# Side-chain changes in a minibinder against a DUF7793 protein

The target is a DUF7793 domain-containing protein from Oceanospirillaceae: MSIRDTDQLPKPITRLGDDGIVYHDLTDLSHLSVDLMRFLYGQRLRLTGKARRPVVMLAQHILTVDFEVQLFASHPQILESTEAVAIVGTSFMLRHLTSMFLSYHAPGYPVALFDEVGEAKEWVLGGVKSSIKPQA

The starting design is a 78-residue minibinder: SEEELIERLKKVLRIFKEVIDGILDSPSKEEADEFLKMLLSYLEKIKEITKNIDNEEFDELYDEVKRKAEEMLKEVRQ

Modelled complex:
Amino acid sequence: MSIRDTDQLPKPITRLGDDGIVYHDLTDLSHLSVDLMRFLYGQRLRLTGKARRPVVMLAQHILTVDFEVQLFASHPQILESTEAVAIVGTSFMLRHLTSMFLSYHAPGYPVALFDEVGEAKEWVLGGVKSSIKPQA
Amino acid sequence: SEEELIERLKKVLRIFKEVIDGILDSPSKEEADEFLKMLLSYLEKIKEITKNIDNEEFDELYDEVKRKAEEMLKEVRQ
């Protein structure tokens, strides 16, 4: 967990957009720790409660992720609050990290990787319809 | 089930093998170094998860992937 110089929520930040999307801005980071992931989830709960939301993660520079983040992201609590996750980033490493996550954990919500924010937004809003039953 | 866990972990190990085989196509040696270190850390966690599972095929795949990662990390650092 990063030390902050105020009680404000500096970057990386979580925002609820006018479009109903929860945005996690990780653009200044190269590593996603499990402590940071817990912090981001706490921010989301304050903004939206447990309502299921589409999520966009701005992860253009992420190279590595703690193993425990993958366990955290697959937890049933995340499924209960998450309709879909679009990840924005183009790196070779991010593509393989995403593939590893999907292969090992198979989360009960859709996840996809995009080069650009616009495509991510369109997909996650279109991808929130029609799921009949969540899976663990 | 133990069988389901082993099958999922084999898929992860095969992905690791593909990544290691292509790691030198990455944009920089520094990024490759960081990613290989992460893979080695993941392998340690996989070993802990499977320490009580007796599966020769899995162990052979695990050892192959670990050896390839260690050899590639040395190459990247040269």

The site has two main parts. A helical stretch of the target presents Phe92, Met93, His96, Leu97, Met100 and Tyr104, a largely nonpolar surface along which binder helix 1 lies. Beside it, a target loop runs from Leu63 to Asp66 and into a helix bearing Phe67, Glu68 and Gln70, and binder helix 2 covers this part. Target Ser30 and His31 sit in a nearby loop.

All structures and binding outcomes here are computed predictions, and none has been measured. Each trial mutates the parent, meaning the best design so far, and only a variant that ranks higher replaces it.

## 1. Arg8Leu + Glu31Val + Phe35Leu

This triple mutant is a poorer predicted binder than the start. In the parent, binder Arg8 lies against target Tyr104 and hydrogen-bonds to its backbone. On helix 2, Glu31 touches target Leu63, and Phe35 rests on target Met93 and Leu97. The variant cannot be placed reliably. Leucine cannot supply arginine's side-chain hydrogen bond, which may matter, but the three effects are inseparable.

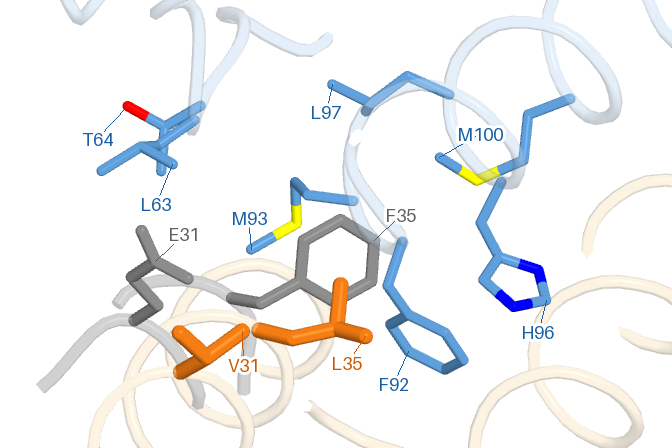
Phe35Leu and Glu31Val, with old side chains in gray and new ones in orange, near target Leu63, Met93 and Leu97 in blue. Dashes in these pictures mark polar contacts in a single prediction; some don't hold up in repeat predictions, and the text doesn't count them.

## 2. Tyr42Trp

With Tyr42Trp the modelled interface improves, and the mutation is kept. The tyrosine, on helix 2, hydrogen-bonds to target Gln70 and the Val65 backbone while leaning on Asp66 and Phe67. Tryptophan trades the Gln70 bond for packing, preserves the rest, and also presses against target Val65, Leu97 and Met100. Binder Ile46 now meets target Phe67. The larger indole probably bridges both parts of the site while still offering a hydrogen-bond donor.

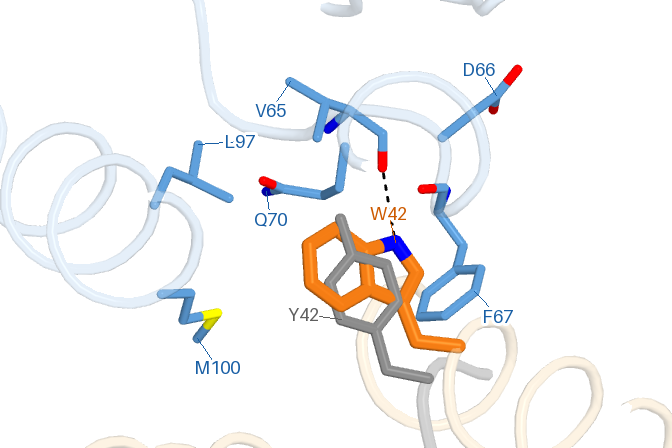
Tyr42Trp among target Val65, Phe67, Gln70, Leu97 and Met100.

## 3. Met38Tyr

Met38Tyr ranks far lower than the parent. The methionine, a turn from binder Trp42, nestles against target Thr64, Val65 and Leu97. With tyrosine, no dependable binding mode emerges. This spot seems to suit a slender, flexible, nonpolar chain better than a rigid ring.

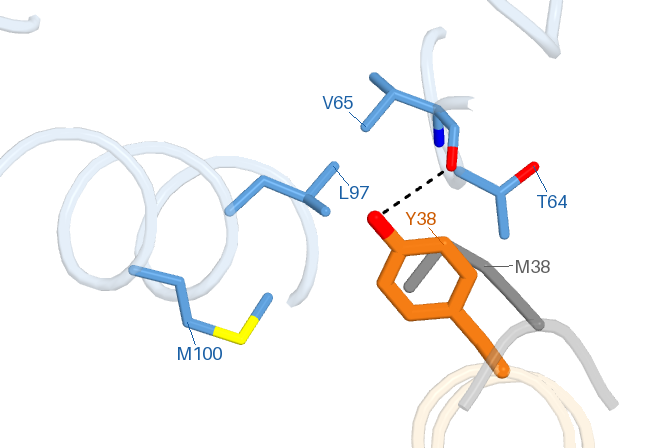
Met38Tyr beside target Thr64, Val65, Leu97 and Met100.

## 4. Glu34Leu

Glu34Leu leaves the ranking essentially unchanged and is not kept. On helix 2, the glutamate touches target Leu63, and leucine reaches Thr64 as well. Extra nonpolar contact here apparently buys little.

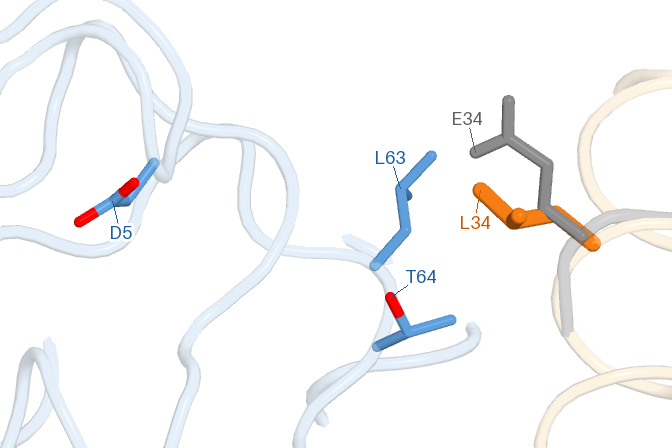
Glu34Leu near target Asp5, Leu63 and Thr64.

## 5. Leu39Ala

Leu39Ala is computed to be about neutral, so the leucine stays. It only grazes target Met100, and alanine makes no lasting contact. Binder Phe35 also lets go of target Leu97, and binder Met38 of target Val65, without evident cost. Position 39 looks peripheral to the interface.

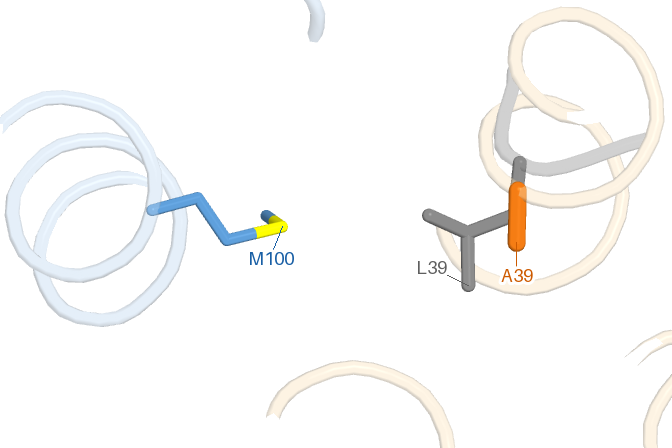
Leu39Ala near target Met100.

## 6. Trp42Ala

The Trp42Ala variant is expected to be a much weaker binder. A methyl group can neither hydrogen-bond to the backbone of target Val65 nor span the surface from Phe67 to Met100, and the binder's placement becomes uncertain. This suggests that the indole anchors helix 2.

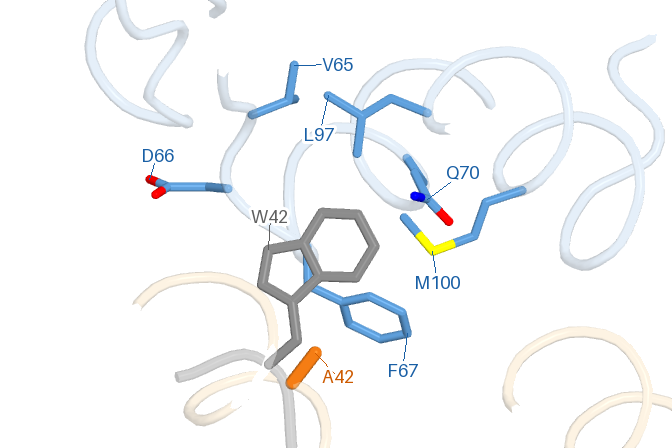
Trp42Ala with target Val65, Phe67, Gln70 and Met100.

## 7. Phe35Ile

Phe35Ile gives a far better predicted binder, which becomes the parent. Phenylalanine lies on target Met93, Leu97 and Met100, whereas isoleucine sits against Phe92 and Met93. Helix 1 gains too: binder Val12 reaches target Met100, and binder Ile15 reaches target His96 and Ser99. A plausible reading is that removing the bulky ring lets the neighbouring helix settle more fully onto the target.

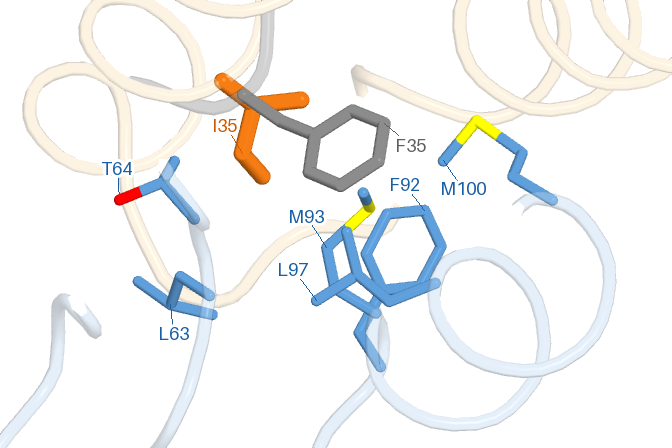
Phe35Ile beside target Phe92, Met93, Leu97 and Met100.

## 8. Lys17Arg + Ile35Val + Trp42Met

Together these mutations rank lower. Neither lysine nor arginine at binder position 17 engages the target consistently. Valine at 35 keeps target Met93 but exchanges Phe92 for Leu63. Methionine at 42 still touches target Val65, Phe67 and Met100, but gives up Asp66, Gln70 and the backbone hydrogen bond. Losing the indole is the likeliest cause, although this trial does not isolate it.

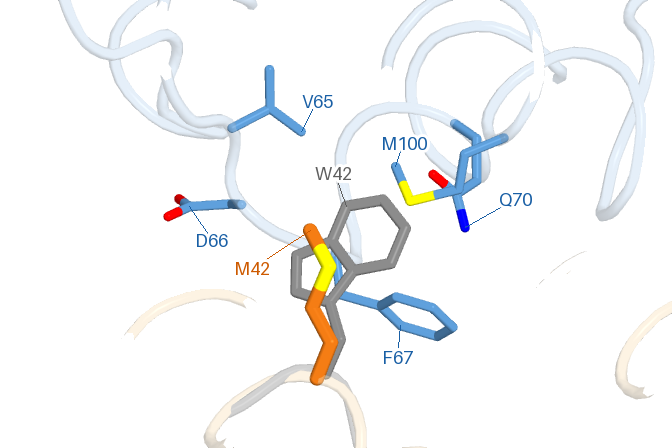
Trp42Met with target Val65, Asp66, Phe67, Gln70 and Met100.

## 9. Ile23Trp + Met38Lys + Lys45Ala

This combination is computed to be strongly unfavorable. In the parent, binder Ile23 just brushes target Phe92, binder Met38 sits by target Val65 and Leu97, and binder Lys45 forms a salt bridge with target Glu68. The variant has no trustworthy pose to inspect. A charge in nonpolar surroundings, the missing salt bridge and added bulk at 23 could each contribute.

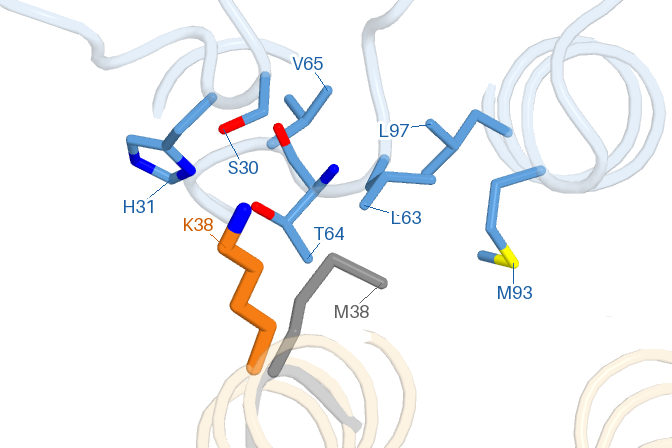
Met38Lys, with the variant laid onto the parent's pose, near target Thr64, Val65 and Leu97.

## 10. Lys45Leu

With Lys45Leu alone, the modelled interface deteriorates sharply. Leucine retains the lysine's packing against target Phe67 but cannot pair with Glu68, and a new contact between binder Leu5 and target Tyr104 does not compensate. Since the packing survives, the positive charge is probably what counts at this helix 2 position.

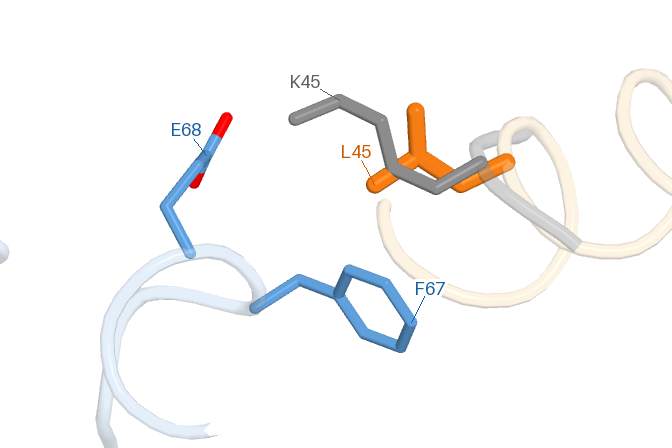
Lys45Leu beside target Phe67 and Glu68.

## 11. Val12Gln + Ile15Asn + Trp42Met

These three mutations make a much poorer predicted binder. On the parent's helix 1, Val12 covers target Met100 and Tyr104, and Ile15 covers target His96, Ser99 and Met100. The variant finds no convincing position on the target. Polar amides likely suit this surface badly, but their effect is mixed with the loss of binder Trp42.

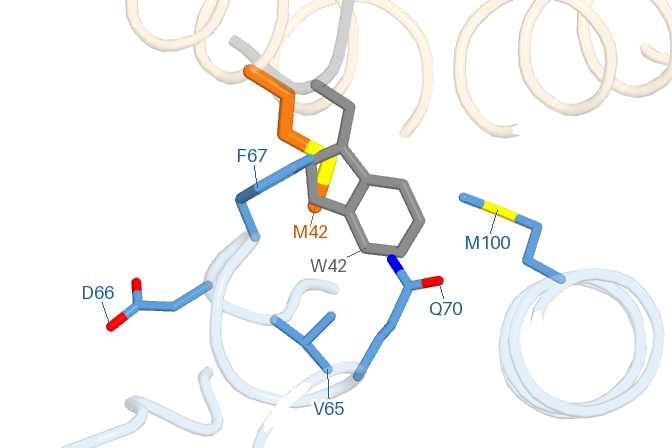
Trp42Met near target Val65, Phe67, Gln70 and Met100.

## 12. Val12Phe + Met38Thr + Lys45His

This variant ranks far below the parent. Its pose is too uncertain to read, so any explanation is conjecture. Phenylalanine may crowd target Met100 and Tyr104, threonine may be too short to reach from target Thr64 to Leu97, and a mostly neutral histidine is a doubtful partner for target Glu68.

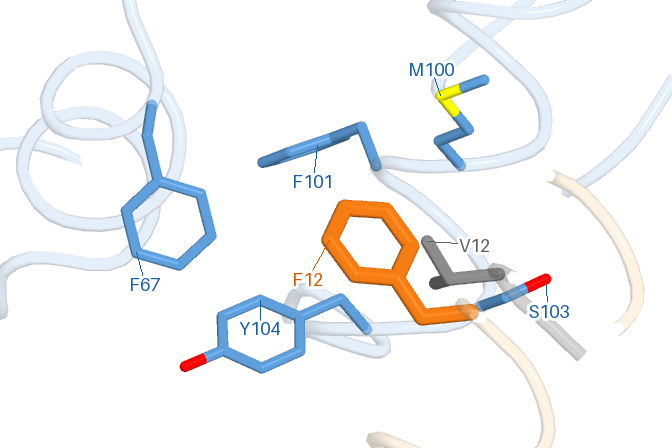
Val12Phe among target Phe67, Met100, Phe101, Ser103 and Tyr104.

## 13. Glu34Arg

Glu34Arg ranks about level with the parent and is set aside. The glutamate by now only skims target Thr64, while arginine hydrogen-bonds to target Ser30 and lies against Leu63. As with leucine here, new contacts bring no clear gain, suggesting a tolerant position.

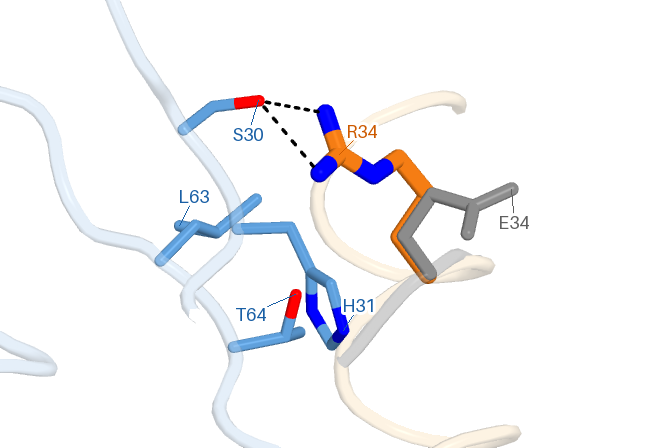
Glu34Arg near target Ser30, His31, Leu63 and Thr64.

## 14. Pro27Val

Pro27Val is computed to be favorable and is carried forward. The proline, in the loop between binder helices 1 and 2, has no persistent contact with the target. Valine reaches target Phe92, which also picks up binder Val19 while losing binder Ile35. The benefit could come from this rearranged nonpolar packing or from releasing proline's constraint on the backbone.

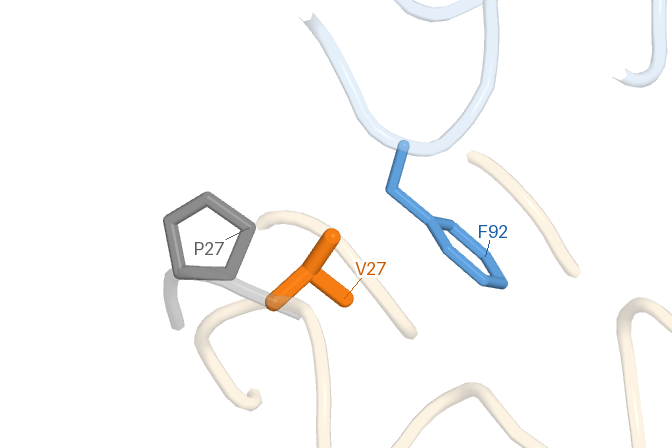
Pro27Val beside target Phe92.

## 15. Asn55His

Asn55His makes no appreciable difference to predicted binding, and the parent stands. This binder loop position holds no steady contact with the target as either residue, which fits the result.

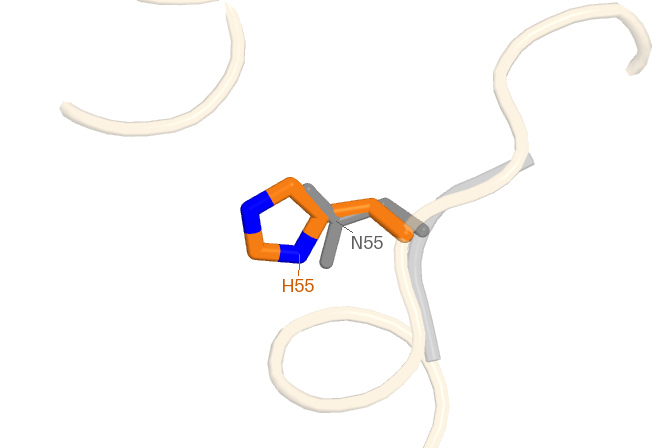
Asn55His, with no target residue close enough to be drawn.

## 16. Phe16Met + Ser26Asn + Glu34Arg

This triple mutant is expected to be a stronger binder, and all three mutations are kept. Methionine at 16 retains only a light touch on target Met100, where phenylalanine packs. Asparagine at 26 contacts target Phe92, as serine does, and arginine at 34 hydrogen-bonds to target Ser30. Binder Ile46 gains contact with target Phe67, while binder Val19 and Val27 leave target Phe92. These shifts do not clearly explain the gain, and Glu34Arg alone is neutral in an earlier parent, so no single mutation can take the credit.

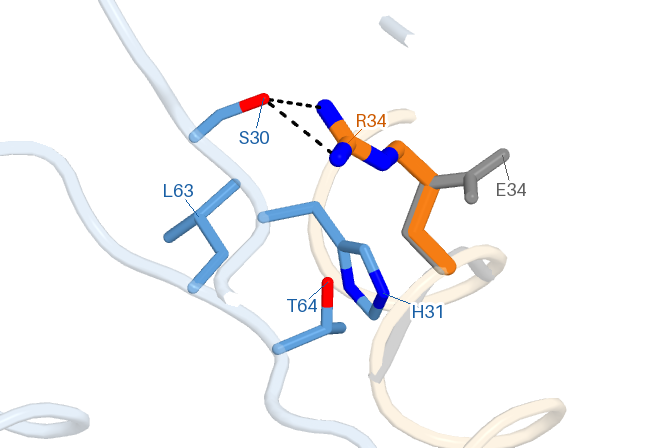
Glu34Arg with target Ser30, His31, Leu63 and Thr64.

## The final design and what the target favors

The best design carries Phe16Met + Ser26Asn + Pro27Val + Glu34Arg + Phe35Ile + Tyr42Trp. It ranks far higher than the start, and its interface is predicted with confidence.

Its sequence is: SEEELIERLKKVLRIMKEVIDGILDNVSKEEADRILKMLLSWLEKIKEITKNIDNEEFDELYDEVKRKAEEMLKEVRQ

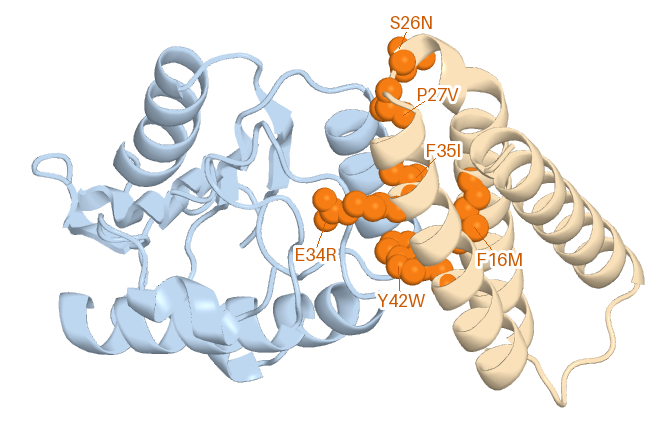
The whole final complex, with the target in pale blue, the binder in pale orange and side chains that differ from the start as orange spheres.

The predictions favor an interface built on binder positions 35, 38, 42 and 45, along one face of helix 2. Tryptophan does best at 42, where it combines broad packing with a hydrogen bond to the backbone of target Val65. Position 38 favors flexible, nonpolar methionine against target Thr64, Val65 and Leu97, and 45 favors lysine opposite target Glu68. At 35, compact isoleucine beside target Met93 is much preferred to phenylalanine.

On helix 1, binder Val12 and Ile15 cover the surface around target Met100, and binder Arg8 engages target Tyr104, although these positions are varied only in combinations. Valine is preferred to proline at loop position 27, while single changes at 34, 39 and 55 matter little.

The predictions argue most clearly against truncating position 42, putting an aromatic ring at 35 or 38, and removing the charge at 45. With less certainty, they also disfavor polar side chains at 12, 15 and 38.